Biochemist: How can a nanobody cover a patch of leucines and aromatic rings while also satisfying the charged and polar groups around it? That is the problem posed by cytochrome b5 domain-containing protein 1 from jawed vertebrates.

The target sequence is: MSRSRFFTPSEVSSHNTADDLWVSLLGRVLDLSPLAQRHKGDALLLPLLESAGKDISSWFDPDTKDVRSQKN

The starting nanobody is: QVQLVESGGGLVQAGDSLTLSCAASGRTFGIIVVGWFRQHPGKEREFVASIKPRDNTKYYADSVKGRFTISRDDVKNMVYLQMNSLKPEDTAVYYCAALALEEEGDEYYIEVYWGQGTQVTVSS

Computed backbone of the complex, before any changes:
Amino acid sequence: MSRSRFFTPSEVSSHNTADDLWVSLLGRVLDLSPLAQRHKGDALLLPLLESAGKDISSWFDPDTKDVRSQKN
Amino acid sequence: QVQLVESGGGLVQAGDSLTLSCAASGRTFGIIVVGWFRQHPGKEREFVASIKPRDNTKYYADSVKGRFTISRDDVKNMVYLQMNSLKPEDTAVYYCAALALEEEGDEYYIEVYWGQGTQVTVSS
């Protein structure tokens, strides 16, 4: 679930647990708490949990929206 | 919107190597985290390995560290699991999994996709 309401970086960063998990992405805030609860304990979500409360726009090329890779 | 198809499973002997492949199709631009899970007979699915998109950071279950290597080829939309020094306890159905960013209207959300699985059997 994404949110388009304006939030400060400090506000986003306060939502940094598995039960209250936000990330910001390309100018939007995503509430990933339902995803984290549906897949509780699922290590597939580890990169998102490590990014809790942070911006993940760098995972994507903003011009093409492609996933960035170290080996590009 | 994303389809995942595993291949490369089979019957091998302890100590052998085997490479699993996962082909992704559909809207593959949104795929971020990809990984492998396995399910032993009568048990719940367990994590094996995953790989992050930005810097290709790799994550492994302790039981496979040093023996298994995950990799991805974003040009071919493939994910691989190289399994070395296989043990009978590695016998399981192996599943490819992906997190994908989806867009519907003005909303972004993340979906989880699973393949159908491929059987790996390691005899002693």

Structural biologist: All the structures and binding outcomes here come from computation, and none is measured. Numbering runs sequentially along each chain, without an antibody scheme. Initially, the nanobody's CDR1 and CDR2 loops meet target P47 and W59, while CDR3 covers several target leucines.

Biochemist: What happens with N56H in CDR2 and A97F in CDR3?

Structural biologist: The modelled interface improves, so this design becomes the parent sequence. F97 rests against target L44, which alanine hardly reaches, while H56 finds no stable partner. Extra hydrophobic burial may explain the gain, though the replacements aren't separated.

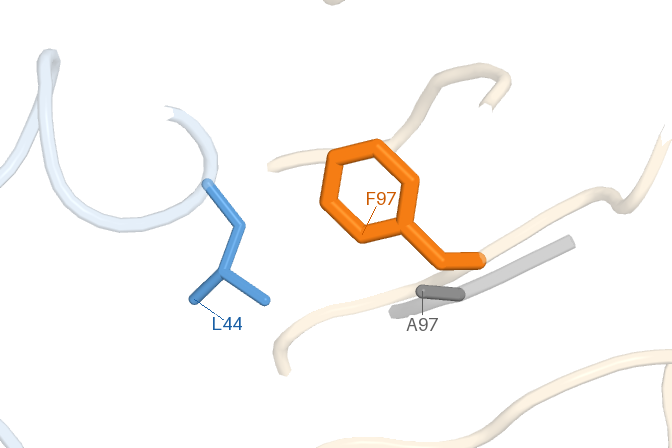
A97F beside target L44, with the old side chain gray, the new one orange and target residues blue. Only one of the repeated predictions is pictured each time, with dashes for its possible hydrogen bonds; only those that persist from model to model count as bonds in the text.

Biochemist: And F29G and G30S in CDR1, with R54Y and the reversion F97A?

Structural biologist: That comes out ahead in the prediction, and all four carry forward. The nanobody shifts, and G29 forms a backbone hydrogen bond with target V67. Y54 gives up arginine's bonds to the target's S58 and F60 backbone, but lies against S58, W59, R68 and Q70, pairing backbones with Q70. These gains may outweigh the lost F97 packing.

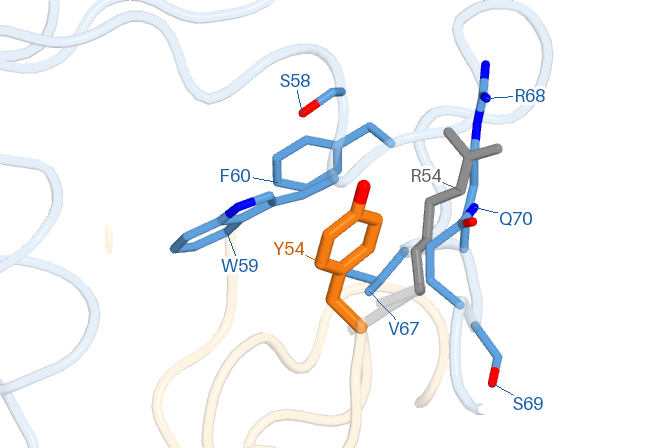
R54Y among target S58, W59, R68 and Q70.

Biochemist: What about D55Y, L99K and I110L?

Structural biologist: They are predicted to weaken binding greatly. In the parent sequence, L99 contacts target L44 and L48, and I110 contacts target L30, L32 and L35. The variant cannot be placed reliably, so the cost of burying lysine among leucines is only an inference.

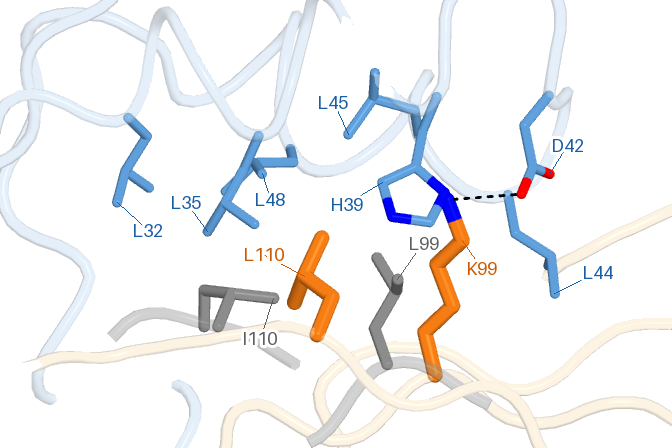
I110L and L99K near target L32, L35, L44 and L48.

Biochemist: How do G35E and D55L fare?

Structural biologist: The design is inferior by the score. E35 reaches target L44 and L55 reaches target S58 and W59, but the nanobody moves, losing G29's bond to target V67. Inserting a carboxylate beside leucine, where there was no side chain, may force that movement.

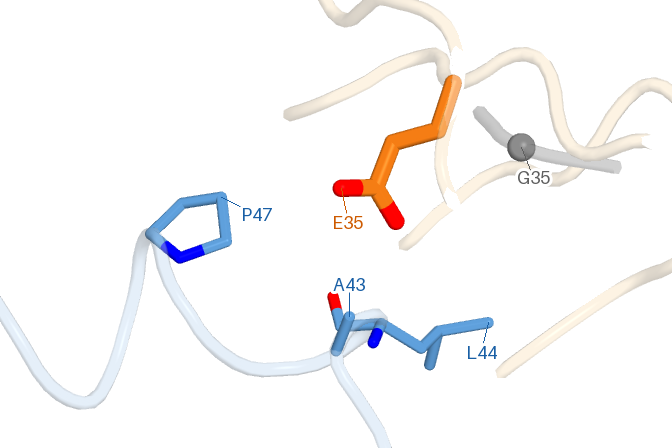
G35E beside target A43, L44 and P47.

Biochemist: And L99P with Y109R?

Structural biologist: The modelled interface deteriorates sharply, leaving no dependable bound arrangement. Y109 only grazes target L30, whereas L99 sits against the target's leucines. Proline could both reduce that packing and distort CDR3, although arginine may contribute.

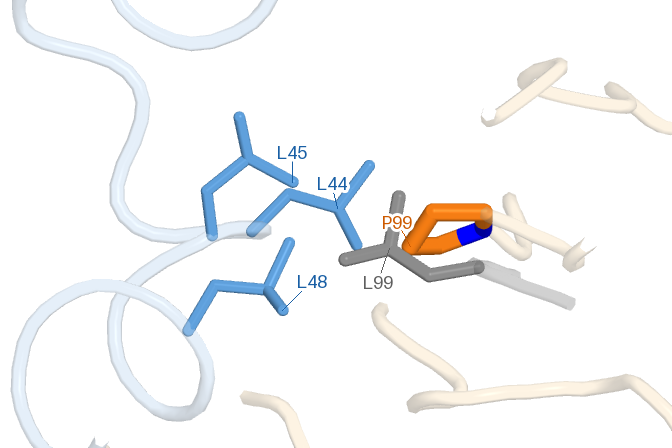
L99P near target L44, L45 and L48.

Biochemist: What comes of S30E, L99N and I110N?

Structural biologist: They come out far behind in the prediction, with no trustworthy placement. Asparagine is close to leucine and isoleucine in size, but the target leucines around binder positions 99 and 110 presumably leave its amide without hydrogen-bond partners.

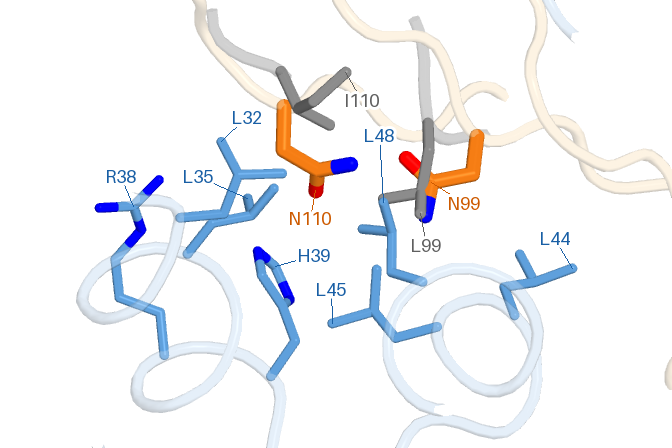
I110N and L99N near target L32, L35, L44 and L48.

Biochemist: How about I32Y and D55M?

Structural biologist: The pair is predicted to be severely damaging. Binder I32 nestles against target L48, W59 and F60, while D55 hardly meets the target. Tyrosine may be too bulky at 32, but the new geometry is too uncertain to tell.

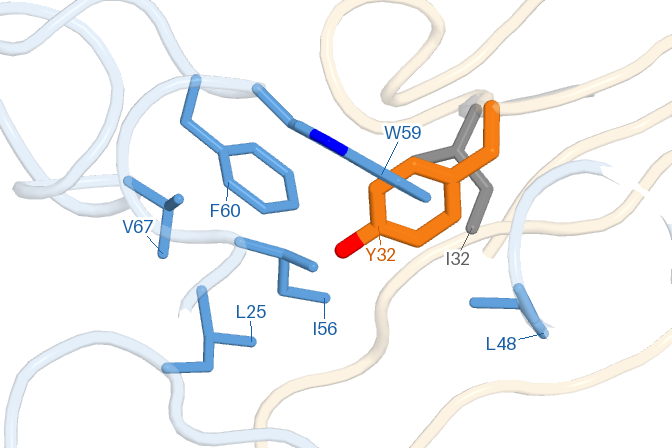
I32Y among target L48, W59 and F60.

Biochemist: What do K52F and V112Y do?

Structural biologist: Together they are predicted to strengthen binding, and both join the parent sequence. F52 keeps lysine's contacts with target P47 and W59 without bringing a charge to those rings. Where valine meets only target H39, Y112 also reaches L44 and donates a hydrogen bond to D42. Either replacement could account for the gain.

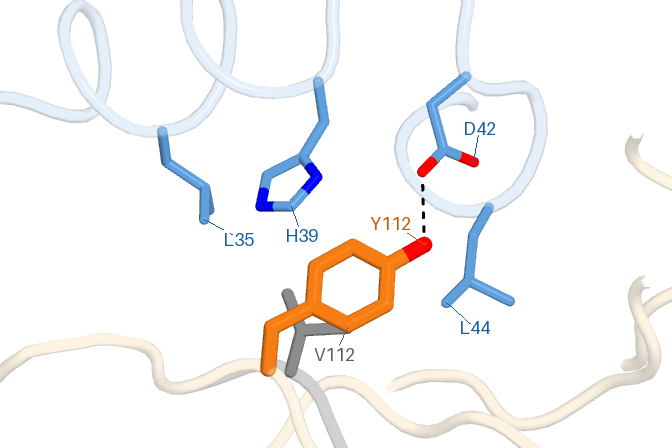
V112Y beside target H39, D42 and L44.

Biochemist: Then Y54R, H56G and Y112V?

Structural biologist: That design is far inferior by the score. R54 retains target W59 and Q70 but loses S58 and R68. G56 lacks histidine's hydrogen bonds to target S69 and Q70, and V112 retreats to target H39 alone. The losses in both loops probably add up.

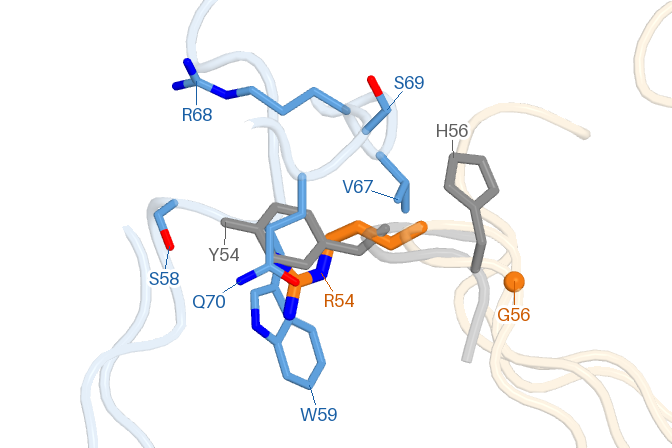
Y54R and H56G near target W59, S69 and Q70.

Biochemist: What of G29A, F52P and D55Y?

Structural biologist: They are predicted to be tolerated, with no clear gain, so the parent sequence stays. A29 preserves the backbone bond to target V67, and Y55 remains peripheral. P52 loses target W59, but binder P53 and H56 now contact that ring, perhaps compensating.

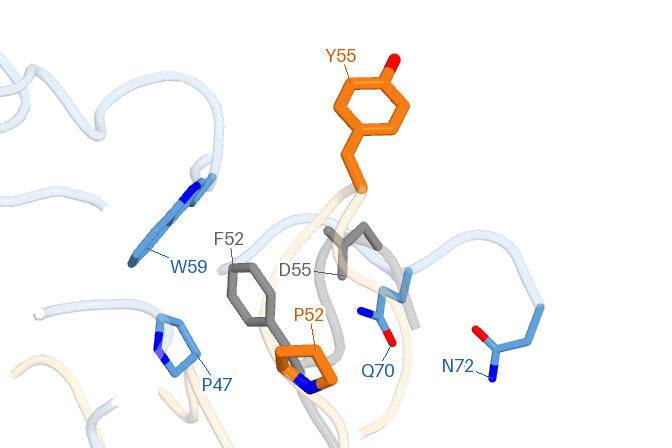
F52P and D55Y near target P47, W59 and Q70.

Biochemist: And S30K, Y54F, D55L and Y108D?

Structural biologist: The prediction is about level, and none is kept. F54 retains tyrosine's packing but loses its hydrogen bonds to target Q70, while D108 gives up target L25, L26 and R28. New salt bridges, from K30 to target D66 and from D108 and E103 to target K65, may offset that.

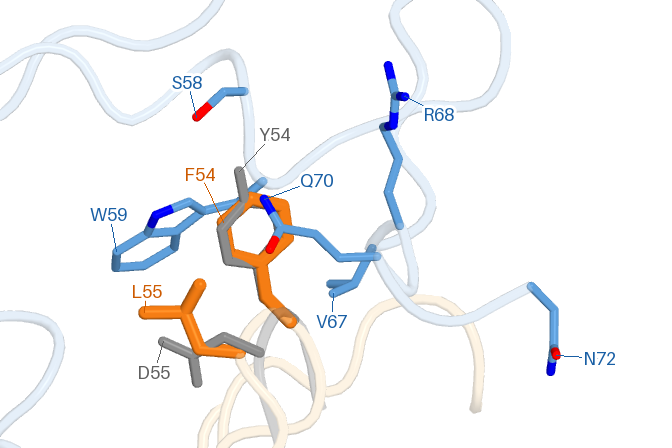
Y54F and D55L near target W59, R68 and Q70.

Biochemist: How does the combination F52I, Y59T, D106I and I110V compare?

Structural biologist: It comes out behind in the prediction. I52 loses target W59, T59 loses target P47, and V110 loses target L30 and L48. Position 106 still bonds to target R28 through its backbone. The smaller side chains seem to leave hydrophobic surface uncovered.

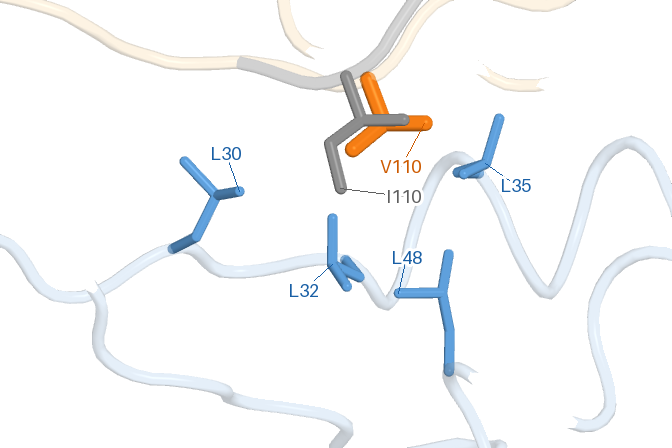
I110V among target L30, L32, L35 and L48.

Biochemist: What about Y54R with Y108I?

Structural biologist: The modelled interface deteriorates. Arginine again loses target S58 and R68, and nearby binder H56 loses its hydrogen bonds. I108 keeps target R28, L30 and K65 but misses L25 and L26. Reduced coverage at either site could be responsible.

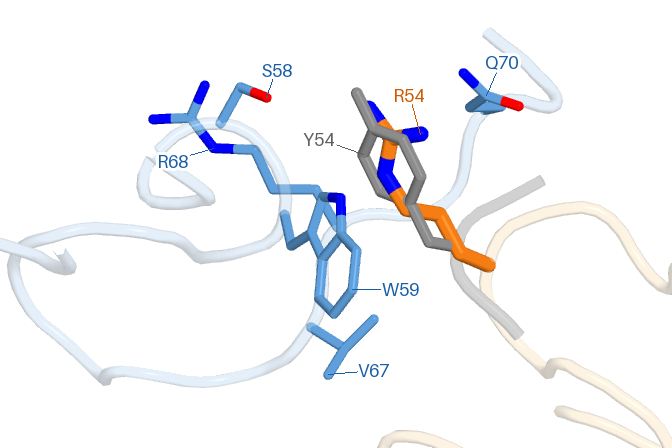
Y54R beside target S58, W59, R68 and Q70.

Biochemist: And F52M, H56N and Y108L?

Structural biologist: This design is superior by the score and becomes the parent sequence. M52 holds target P47 and W59, and N56 hydrogen-bonds to target N72 instead of S69 and Q70. L108 loses target L26 but keeps L25 and gains backbone bonding with S2. Binder P53 takes over Y54's backbone bond to target Q70, and Y59 bonds to target E50, so the benefit may be distributed.

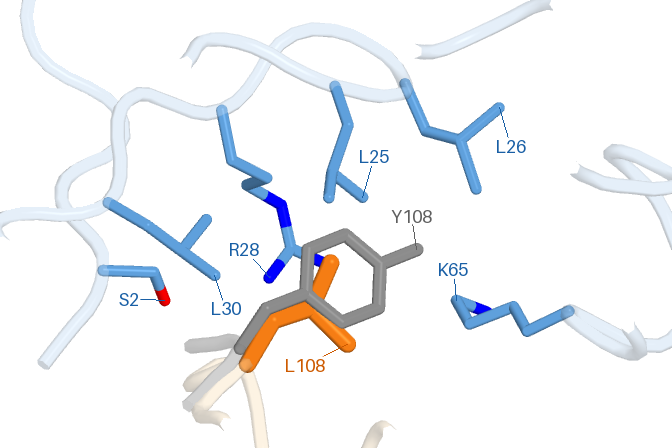
Y108L among target S2, L25, R28, L30 and K65.

Biochemist: What follows from L99E, D106N and L108I?

Structural biologist: Binding is predicted to weaken greatly. E99 still lies against target L44 and L45, probably paying heavily to strip water from its charge. N106 preserves the backbone bond to target R28, but I108 loses target S2 and L25, suggesting that branching matters there.

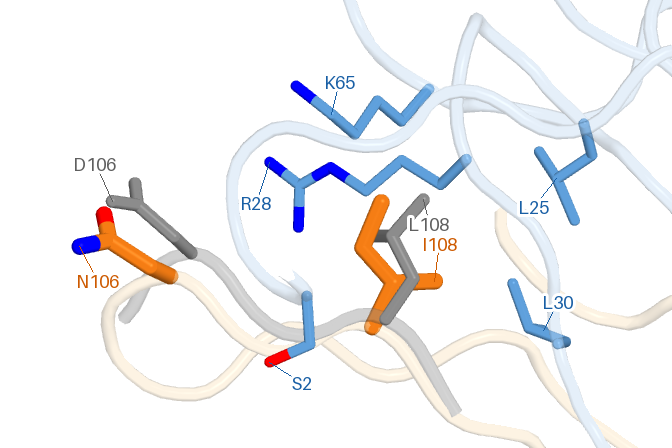
L108I and D106N near target S2, L25 and R28.

Biochemist: How about V33I, Y54W and Y59T?

Structural biologist: They are predicted to be damaging. I33 contacts the same residues as valine, and W54 loses target S58 despite its size. T59 gives up tyrosine's packing against target L46, P47 and E50, along with the E50 hydrogen bond, which is plausibly the main cost.

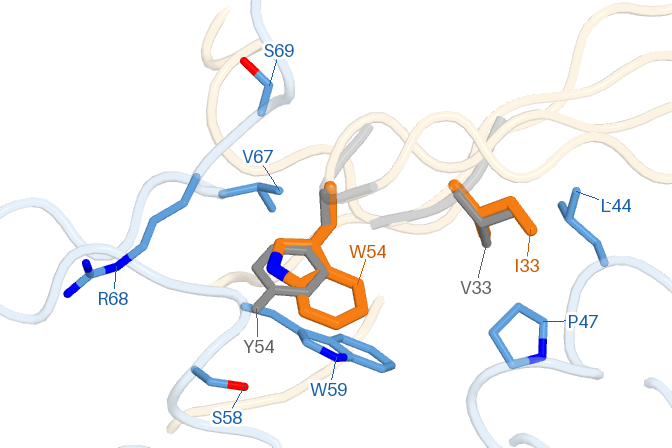
Y54W and V33I near target L44, P47, W59 and R68.

Biochemist: And R27Y, Y54L, Y59V and Y112H?

Structural biologist: The prediction puts that behind the parent sequence. Y27 cannot keep arginine's salt bridge to target D66, L54 loses target S58, V59 has no lasting contact, and H112 loses target D42 and L45. No single loss can be blamed.

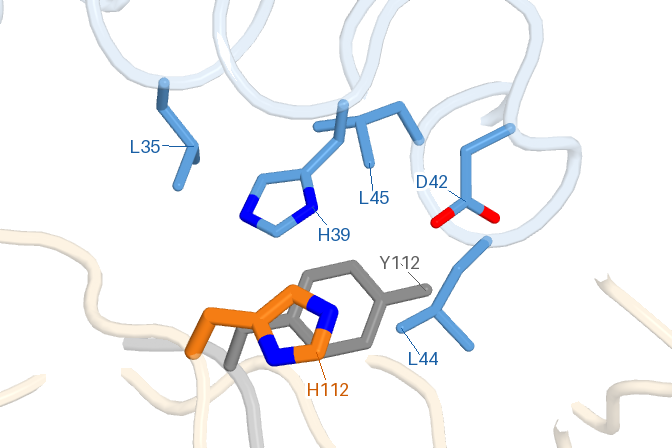
Y112H beside target H39, D42, L44 and L45.

Biochemist: What happens with E103Y and L108Y?

Structural biologist: The design is roughly equal by the score, and the parent sequence stands. Y103 loses the salt bridge to target K65, and Y108 loses target S2 and L25. A new salt bridge between binder D106 and target R28 may compensate.

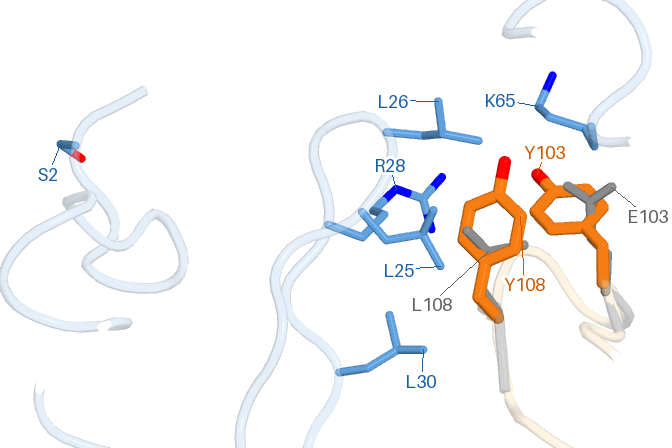
L108Y and E103Y near target S2, L25, R28 and K65.

Biochemist: And Y59D with Y112P?

Structural biologist: The modelled interface deteriorates. D59 merely brushes target L46 and may be repelled by target E50, tyrosine's former partner. P112 touches target L35 and H39 but loses L44, L45 and the hydrogen bond to D42.

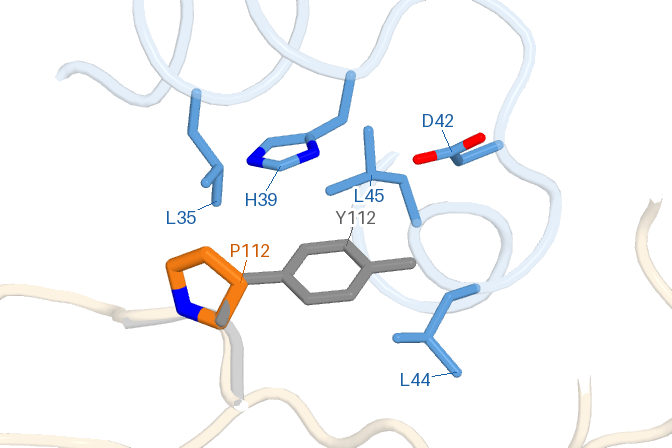
Y112P beside target L35, H39, D42 and L44.

Biochemist: Which design is best overall?

Structural biologist: The one combining F29G, G30S, K52M, R54Y, Y108L and V112Y. It comes out far ahead of the start in the prediction, with a confidently modelled interface.

Its sequence is: QVQLVESGGGLVQAGDSLTLSCAASGRTGSIIVVGWFRQHPGKEREFVASIMPYDNTKYYADSVKGRFTISRDDVKNMVYLQMNSLKPEDTAVYYCAALALEEEGDELYIEYYWGQGTQVTVSS

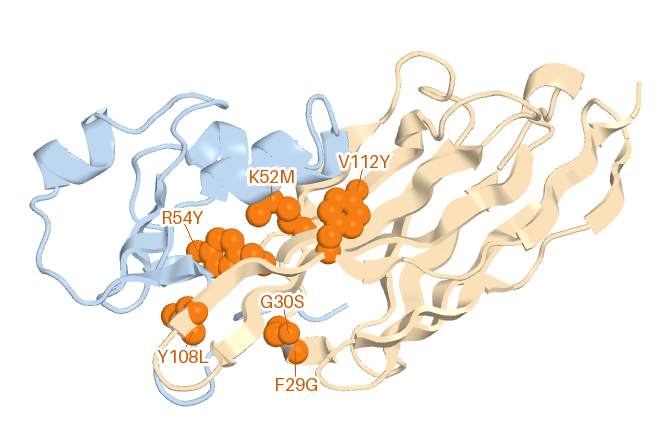
The final complex, with the target pale blue, the binder pale orange and side chains that differ from the start as orange spheres.

Biochemist: So what does this target want from a binder?

Structural biologist: The predictions favor a nonpolar center, with binder L99 and I110 against the target's leucines and I32 against target W59 and F60. Around it, they favor tyrosines: Y54 lies along target W59 and R68, while Y59 and Y112 combine packing with hydrogen bonds to target E50 and D42, respectively. Methionine or phenylalanine suits binder position 52, leucine or tyrosine suits 108, and a small residue at 29 accompanies backbone pairing with target V67.

Because the replacements come in groups, these preferences are inferences. Charges appear acceptable at the rim, near target K65 and D66. The predictions argue against charged or polar residues or proline at 99, a bulky ring at 32, and smaller side chains at 59, 110 or 112.